The surface this binder covers on Bacillus serine acetyltransferase is mostly helical, a patch of aromatic and aliphatic side chains interspersed with lysines and arginines. The binder, a 65-residue minibinder, meets it mainly through its first and third helices.

Target sequence: MSSRLNEIMKNDFARYSTNYNMKNFVSLFIKNKGFRYTYILRKCNFYFTNNKKIMFNIYRLILKRYQVKFGLEIPYETKIGDGIYIGHIGGIVVNGKSKIGKNVNILNGVLLGYEPRGKRKGCPTIGDKVWIGSHAVIVGNVAIGNNVVIAPNSFVNFDVPNNSVVFGNPAKVISNKNATESYVNNAIQ

Starting binder: DEEERYDKLADALVDALESGASPEEIAKALRAIRDSGDPDITVLILDILAGQNKADAVVEIAEQL

Modelled complex:
Amino acid sequence: MSSRLNEIMKNDFARYSTNYNMKNFVSLFIKNKGFRYTYILRKCNFYFTNNKKIMFNIYRLILKRYQVKFGLEIPYETKIGDGIYIGHIGGIVVNGKSKIGKNVNILNGVLLGYEPRGKRKGCPTIGDKVWIGSHAVIVGNVAIGNNVVIAPNSFVNFDVPNNSVVFGNPAKVISNKNATESYVNNAIQ
Amino acid sequence: DEEERYDKLADALVDALESGASPEEIAKALRAIRDSGDPDITVLILDILAGQNKADAVVEIAEQL
């Protein structure tokens, strides 16, 4: 395993548990569906980006089966920073052209969606240290800043500044320098 | 329920790994997880173990599967 892939795996693990070792890794992998999906996703992306066709096709098939089993759609080509946390499985849909920063939490039912028309045409860019609550919808070429909480059921089709709490439909934005405190736990450096 | 069963199977595998159980005992724990309806889990766990410098153990375990 490459040193960068190994670093990513350690950083993802750290979001769930404190004592990195083989036993705790295996335990988390078996018990936590979000972490298991993330492991498969990271491997598939690694083999894709390094043109390892045989291993890529093996992991792509495995990822596809877990997508169906867990009700998750985060494509292997999605650019995802270290320390991704999937809190609950089910109903997550991420367009693969989305960009996701470090220390992001994605809960069940989240949509990171494509906007086909106008000045917001495209997919979201999510910053670092962002908590995306259950069934939140973020669509279009919008920038979500750093240290942001997107409350459950929020609809966001606009840029969100750093240090914000976002809630509702229509969504409102409140400045908060401690927005993700107690929400984004075990953040990696 | 299925979640509780998976947790028990995970605990059994981790206990086997921690206690230095034989390759046959580890393979038995892996087969139990696989047989619970997750056909990919064994190859994924073996891949994890291989990545942790356990290549010789992985070969021995795979021979028992």
């Amino acid at each position: 395993m490459s040193s960068r892939l190994n670093e990513i795996m350690k950083n993802d693990f750290a979001r769930y548990s404190t004592n990195y070792n083989m036993k705790n890794f295996v335990s988390l992998f078996i018990k936590n569906k979000g972490f298991r999906y993330t492991y498969i996703l990271r491997k598939c992306n690694f083999y894709f980006t390094n043109n390892k066709k045989i291993m890529f096709n093996i992991y792509r098939l495995i990822l596809k089966r877990y997508q169906v089993k867990f009700g998750l759609e985060i494509p292997y080509e999605t650019k995802i920073g270290d320390g991704i946390y999937i809190g609950h499985i089910g109903g997550i849909v991420v367009n693969g052209k989305s960009k996701i920063g470090k220390n992001v939490n994605i809960l069940n039912g989240v949509l990171l969606g494509y906007e086909p028309r106008g000045k917001r045409k495209g997919c979201p860019t999510i910053g670092d240290k962002v908590w995306i609550g259950s069934h939140a919808v973020i669509v279009g070429n919008v920038a979500i800043g750093n240290n942001v909480v997107i409350a459950p059921n929020s609809f966001v089709n606009f840029d969100v500044p750093n240090n914000s709490v976002v809630f509702g439909n229509p969504a409102k934005v409140i400045s908060n320098k401690n927005a993700t405190e107690s929400y984004v736990n075990n953040a990696i450096q | 329920d299925e979640e509780e069963r998976y947790d028990k199977l995970a605990d059994a595998l981790v206990d086997a790994l921690e206690s230095g159980a034989s390759p046959e005992e580890i393979a038995k724990a892996l087969r139990a997880i696989r047989d619970s309806g997750d056909p990919d889990i064994t190859v994924l766990i073996l891949d994890i173990l291989a990545g942790q410098n356990k290549a010789d153990a992985v070969v021995e375990i795979a021979e028992q599967l």

Every structure here, and every gain, loss or tie, is computed rather than measured. Mutations are always in the binder, and each variant is built on and compared with the reference, the best design so far.

Does Asp7→Asn + Ile48→Asn strengthen binding to the target?

Prediction: No, binding gets weaker. Asn7 settles against target Lys31, but position 48 trades packing with target Phe25, Phe29 and Tyr39 for a hydrogen bond to that tyrosine. An amide probably suits this aromatic cluster poorly. The starting design remains the reference.

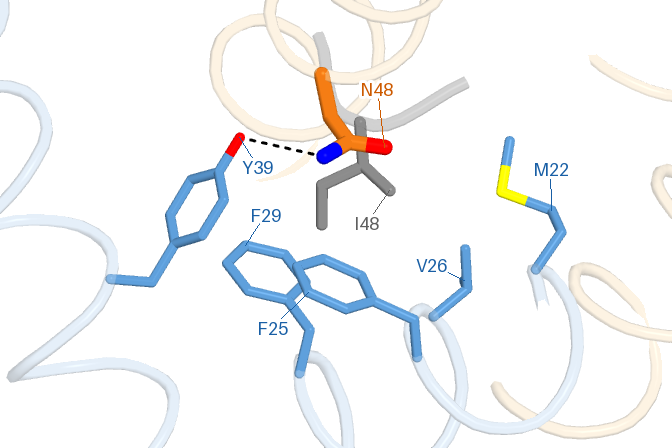
Ile48→Asn near target Phe25, Phe29 and Tyr39, with the old side chain gray, the new one orange and target residues blue. Each close-up shows one of several predicted models, with close polar atoms joined by dashes; the text counts only contacts that most of the models share.

Is the Asp7→Asn + Val43→Phe variant a stronger binder?

Prediction: Yes, stronger. In helix 3, Val43 only grazes target Ile62, whereas phenylalanine reaches target Ile58, Tyr59 and Ile62. Covering that hydrophobic surface is a likely benefit, although Asn7, again against target Lys31, may contribute. Both mutations are carried forward.

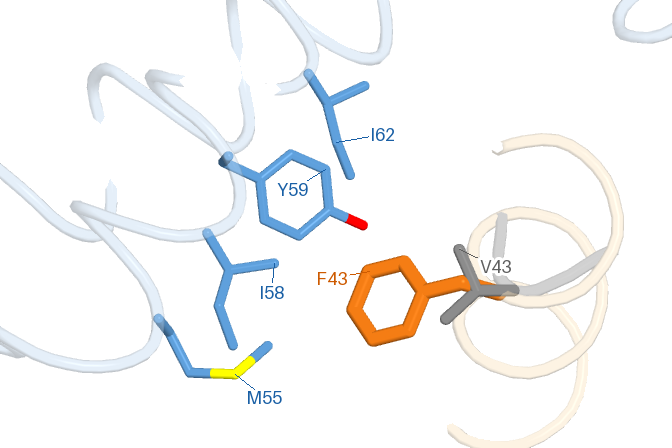
Val43→Phe beside target Ile58, Tyr59 and Ile62.

Could you say whether Leu13→Phe + Glu18→Asp is favourable for binding?

Prediction: Yes, favourable. Phe13 in helix 1 rests on target Val26 and Ile30, which leucine scarcely reaches, while the shorter Asp18 keeps the salt bridge to target Lys23. The ring plausibly fills a gap. This variant becomes the reference.

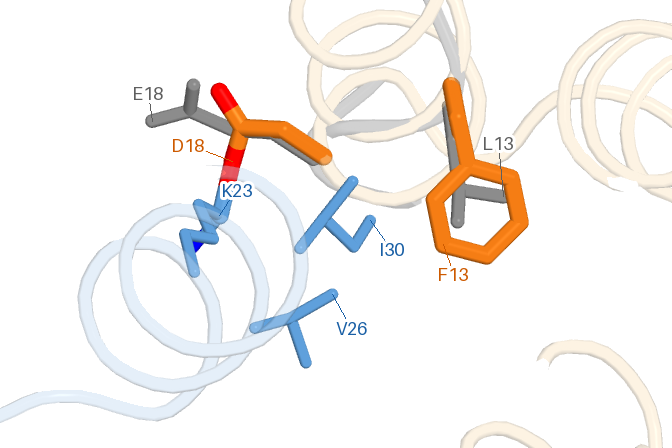
Leu13→Phe + Glu18→Asp with target Lys23, Val26 and Ile30.

How does Ala10→Ile + Phe43→His + Ile45→Phe change affinity?

Prediction: It probably lowers it sharply. His43 exchanges broad hydrophobic contact for a hydrogen bond to target Tyr59, and Phe45 leaves target Phe29 and Ile30 for Val26. Ile10 keeps alanine's partners, but its neighbour Asp11 loses the salt bridge to target Lys31. Crowding and lost packing may both matter.

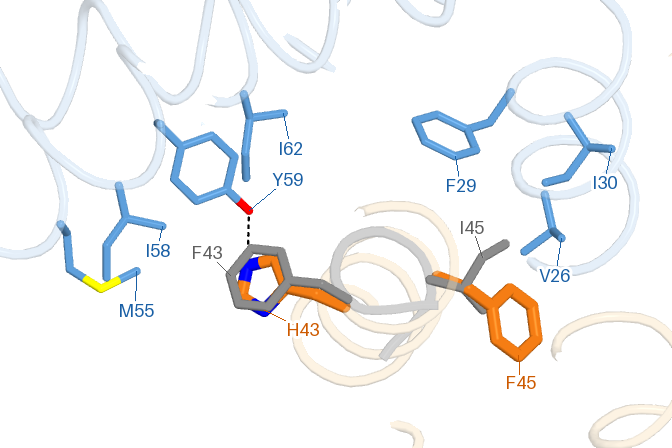
Phe43→His + Ile45→Phe among target Val26, Phe29, Ile30 and Tyr59.

Does Tyr6→Ile + Asp40→Phe + Ile45→Tyr make the binder hold more tightly?

Prediction: No, binding gets much weaker. Removing Tyr6 costs hydrogen bonds to the target's Arg36 and Ile30 backbone, and Phe40 cannot form a salt bridge with target Arg65. Tyr45, like phenylalanine before it, shifts to target Val26, suggesting that a ring does not fit isoleucine's place.

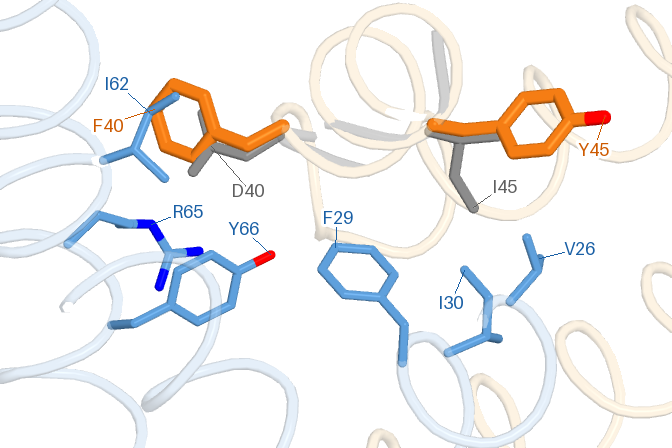
Asp40→Phe + Ile45→Tyr with target Val26, Phe29, Ile62 and Arg65.

Is the Val14→Thr + Ile45→Val variant a stronger binder?

Prediction: No, it binds about as well. Thr14, similar in shape to valine, stays on target Lys23 and Ser27 and adds Val26. Val45 still meets target Phe29 and Ile30. These branched substitutes seem to preserve the fit, and the reference is unchanged.

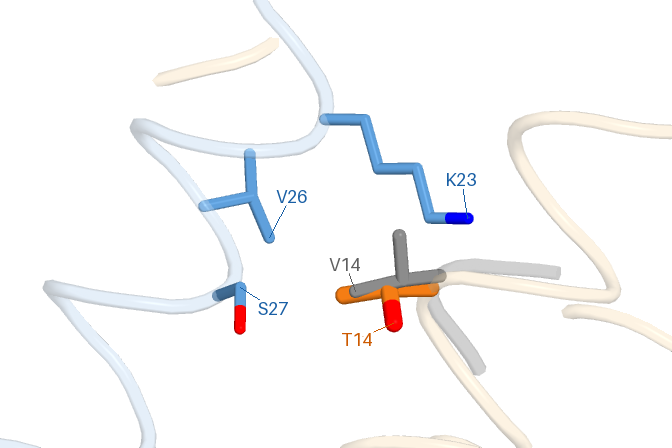
Val14→Thr beside target Lys23, Val26 and Ser27.

Would you call Asn7→Tyr + Ile33→Val + Gln52→Gly a favourable change?

Prediction: Neutral, neither favourable nor harmful. Tyr7 adds a hydrogen bond to the backbone of target Lys31, while Val33 in helix 2 and Gly52 in helix 3 nearly lose touch with target Ile30 and Met22, respectively. Gain and loss may cancel, and none of these mutations is kept.

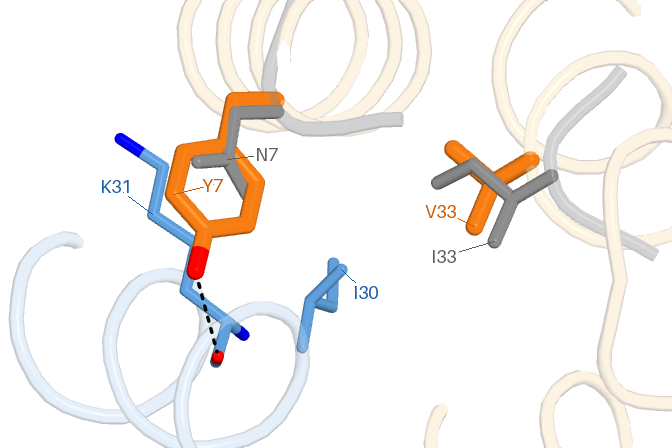
Asn7→Tyr + Ile33→Val near target Ile30 and Lys31.

What does Ala10→Lys + Ile41→Met do to affinity?

Prediction: It probably lowers it greatly. Lys10 hydrogen-bonds to the backbone of target Ile30 but brings a positive charge close to target Arg36, which loses its hydrogen bond to binder Tyr6. Met41 keeps target Phe29 and also reaches Arg36. Repulsion or bulk at position 10 seems the likelier cause.

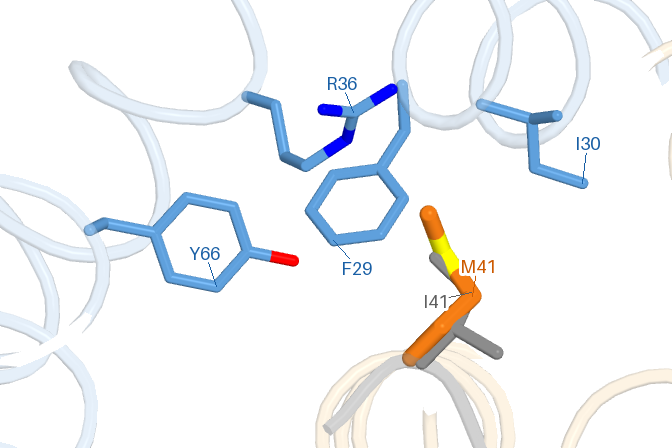
Ile41→Met among target Phe29, Ile30, Arg36 and Tyr66.

Does Asp18→Gly + Asp40→Tyr + Leu49→Ile strengthen binding?

Prediction: No, it weakens it. Salt bridges to target Lys23 and Arg65 disappear with the aspartates, though Tyr40 lies against target Ile62, Arg65 and Tyr66, and Ile49 keeps target Met22. Lost charge pairing is a plausible cost, but Ile49 cannot be ruled out.

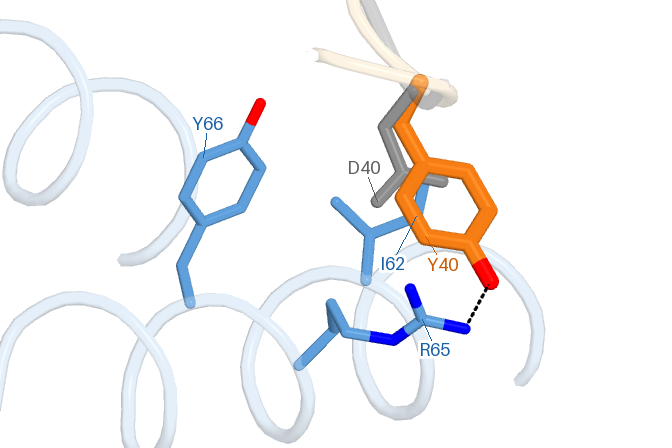
Asp40→Tyr beside target Ile62, Arg65 and Tyr66.

Is the Ile48→Val + Gly51→Ser + Lys54→Leu variant a tighter binder?

Prediction: Yes, tighter. Unlike the earlier asparagine, Val48 preserves the packing with target Phe25, Phe29 and Tyr39. Ser51 merely brushes that tyrosine. In helix 4, Leu54 reaches target Met22, where the reference's lysine has no lasting contact, and binder Gln52 gains a hydrogen bond to target Tyr20. This end of the interface appears better sealed, and all three mutations enter the reference.

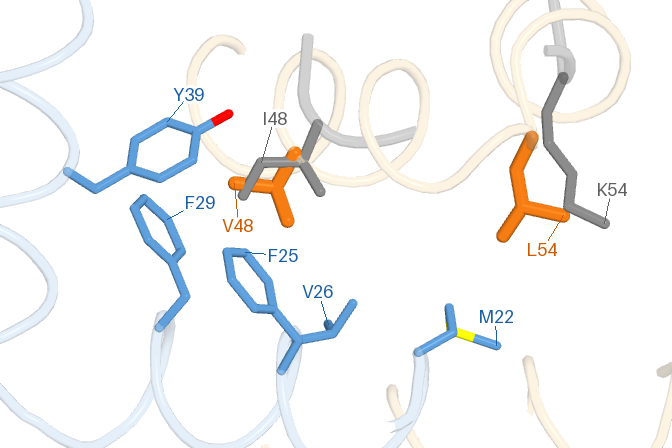
Ile48→Val + Lys54→Leu with target Met22, Phe25, Phe29 and Tyr39.

Could you say whether Val14→Thr + Ile45→Val + Leu49→Ile favours binding?

Prediction: No, it is unfavourable. Thr14 and Val45 retain their predecessors' partners, but Ile49 largely withdraws from target Val26, where Leu49 now rests, and binder Asp18 loses its salt bridge to target Lys23. The first two mutations are neutral together on an earlier reference, so suspicion falls on Ile49, though the background differs.

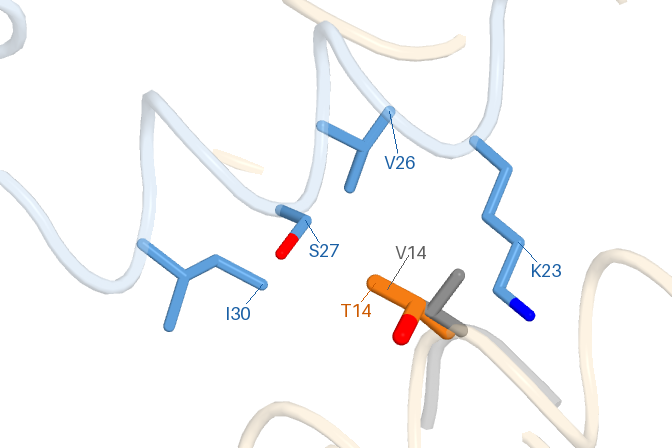
Val14→Thr near target Lys23, Val26, Ser27 and Ile30.

How does Val14→Phe + Gln52→Met change affinity?

Prediction: It probably falls steeply. Met52 keeps target Met22 and Phe25 but gives up the hydrogen bond to Tyr20. Phe14 holds target Lys23 without Ser27, and binder Asn7, Phe13 and Ile33 also lose contacts, as though the bulky ring were unseating helix 1.

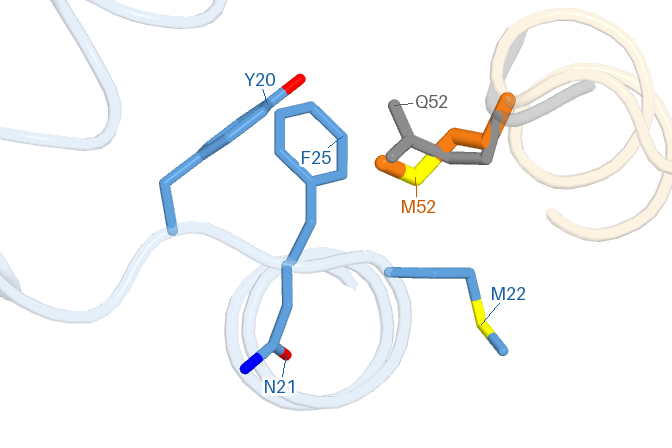
Gln52→Met beside target Tyr20, Met22 and Phe25.

Does Asp38→Phe + Asp40→Val strengthen the binder's grip?

Prediction: No, binding gets far weaker. Asp38, in the loop before helix 3, pairs with target Lys69 and hydrogen-bonds to Tyr66, whereas phenylalanine finds no stable partner. Val40 touches target Ile62 and Arg65 without the salt bridge. This basic edge appears to prefer carboxylates to hydrophobic groups.

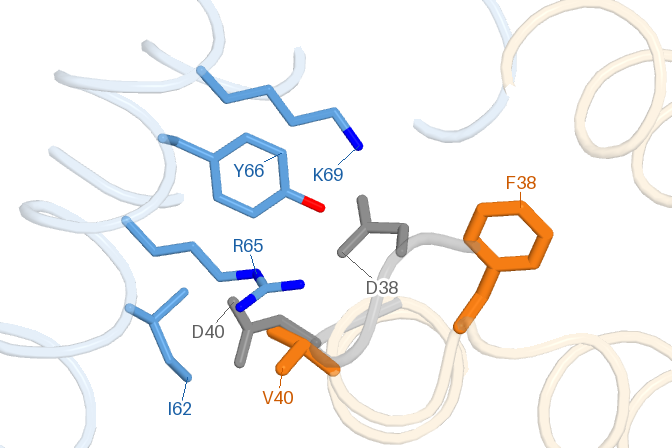
Asp38→Phe + Asp40→Val with target Ile62, Arg65, Tyr66 and Lys69.

Is the Ile45→Val + Leu49→Ile variant a stronger binder?

Prediction: No, it is weaker. Val45 keeps target Phe29 and Ile30, but Ile49 loses target Val26, and the salt bridge from binder Asp18 breaks again, this time without Thr14. Isoleucine branches nearer the backbone than leucine, which may spoil the fit at position 49.

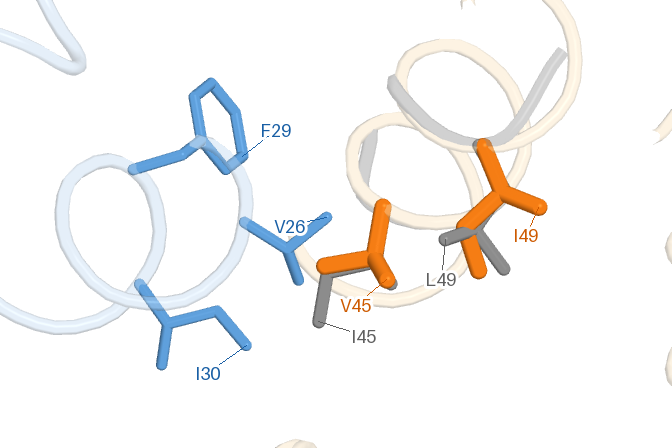
Ile45→Val + Leu49→Ile near target Val26, Phe29 and Ile30.

Would you expect Leu44→Gln + Ile45→Leu to be favourable?

Prediction: No, unfavourable. In helix 3, Leu44 nestles among target Phe29, Ile40, Tyr59, Ile62 and Tyr66, and glutamine lets go of Ile40 and Tyr66. Leu45 keeps isoleucine's partners, so the likelier cost is a polar amide in a hydrophobic pocket.

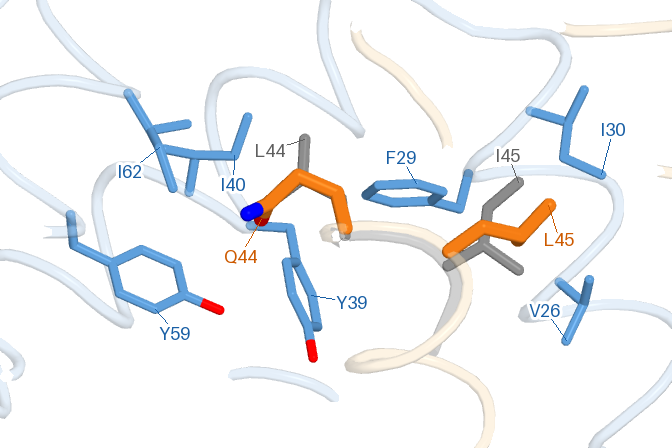
Leu44→Gln + Ile45→Leu among target Phe29, Ile30, Ile40, Tyr59 and Ile62.

What happens to affinity with Ala10→Leu + Leu44→Gly?

Prediction: It probably drops a long way. Gly44 all but vacates that pocket, and glycine also tends to destabilize helices. Leu10 keeps target Ile30 but loses Lys31, while binder Tyr6 comes away from target Ile30. An empty pocket and a crowded helix 1 could each contribute.

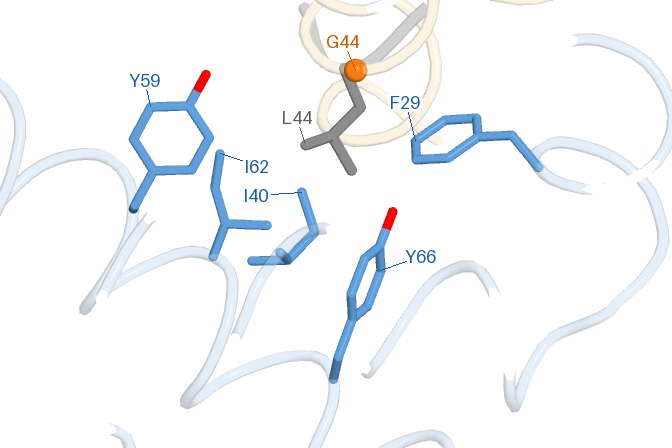
Leu44→Gly with target Phe29, Ile40, Tyr59, Ile62 and Tyr66.

The best design overall carries Asp7→Asn + Leu13→Phe + Glu18→Asp + Val43→Phe + Ile48→Val + Gly51→Ser + Lys54→Leu. It is predicted to bind far better than the starting design, with a confidently modelled interface.

Final binder: DEEERYNKLADAFVDALDSGASPEEIAKALRAIRDSGDPDITFLILDVLASQNLADAVVEIAEQL

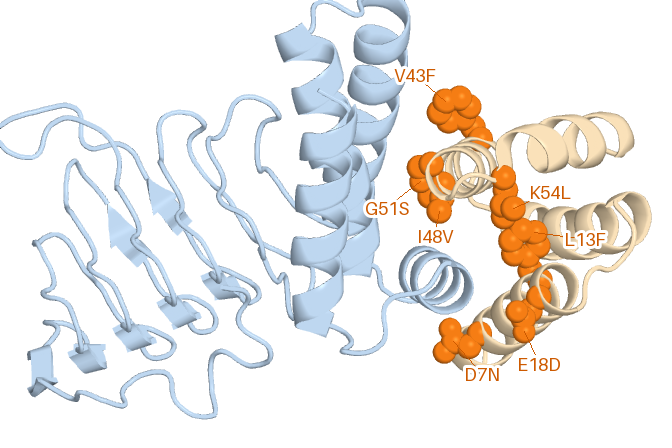
The whole final complex, with the target pale blue, the binder pale orange and side chains that differ from the start as orange spheres.

So what does this target want from a binder? The predictions favour a hydrophobic centre on helix 3: leucine in the pocket at 44, and branched aliphatic side chains at 45 and 48 around target Phe29. They favour extending that cover with binder Phe13, Phe43 and Leu54, although each arrives with other mutations and none earns sole credit. Around the centre, the preferred design places acids at 11, 18, 38, 40 and 47, facing target Lys31, Lys23, Lys69, Arg65 and Lys43 respectively, and keeps hydrogen bonds from binder Tyr6 and Gln52.

With the same caution about combined mutations, the predictions argue against bulk at binder positions 10 and 14, rings at 45, amides at 44 or 48, glycine at 44, isoleucine at 49, and giving up the acids that face the target's basic edge.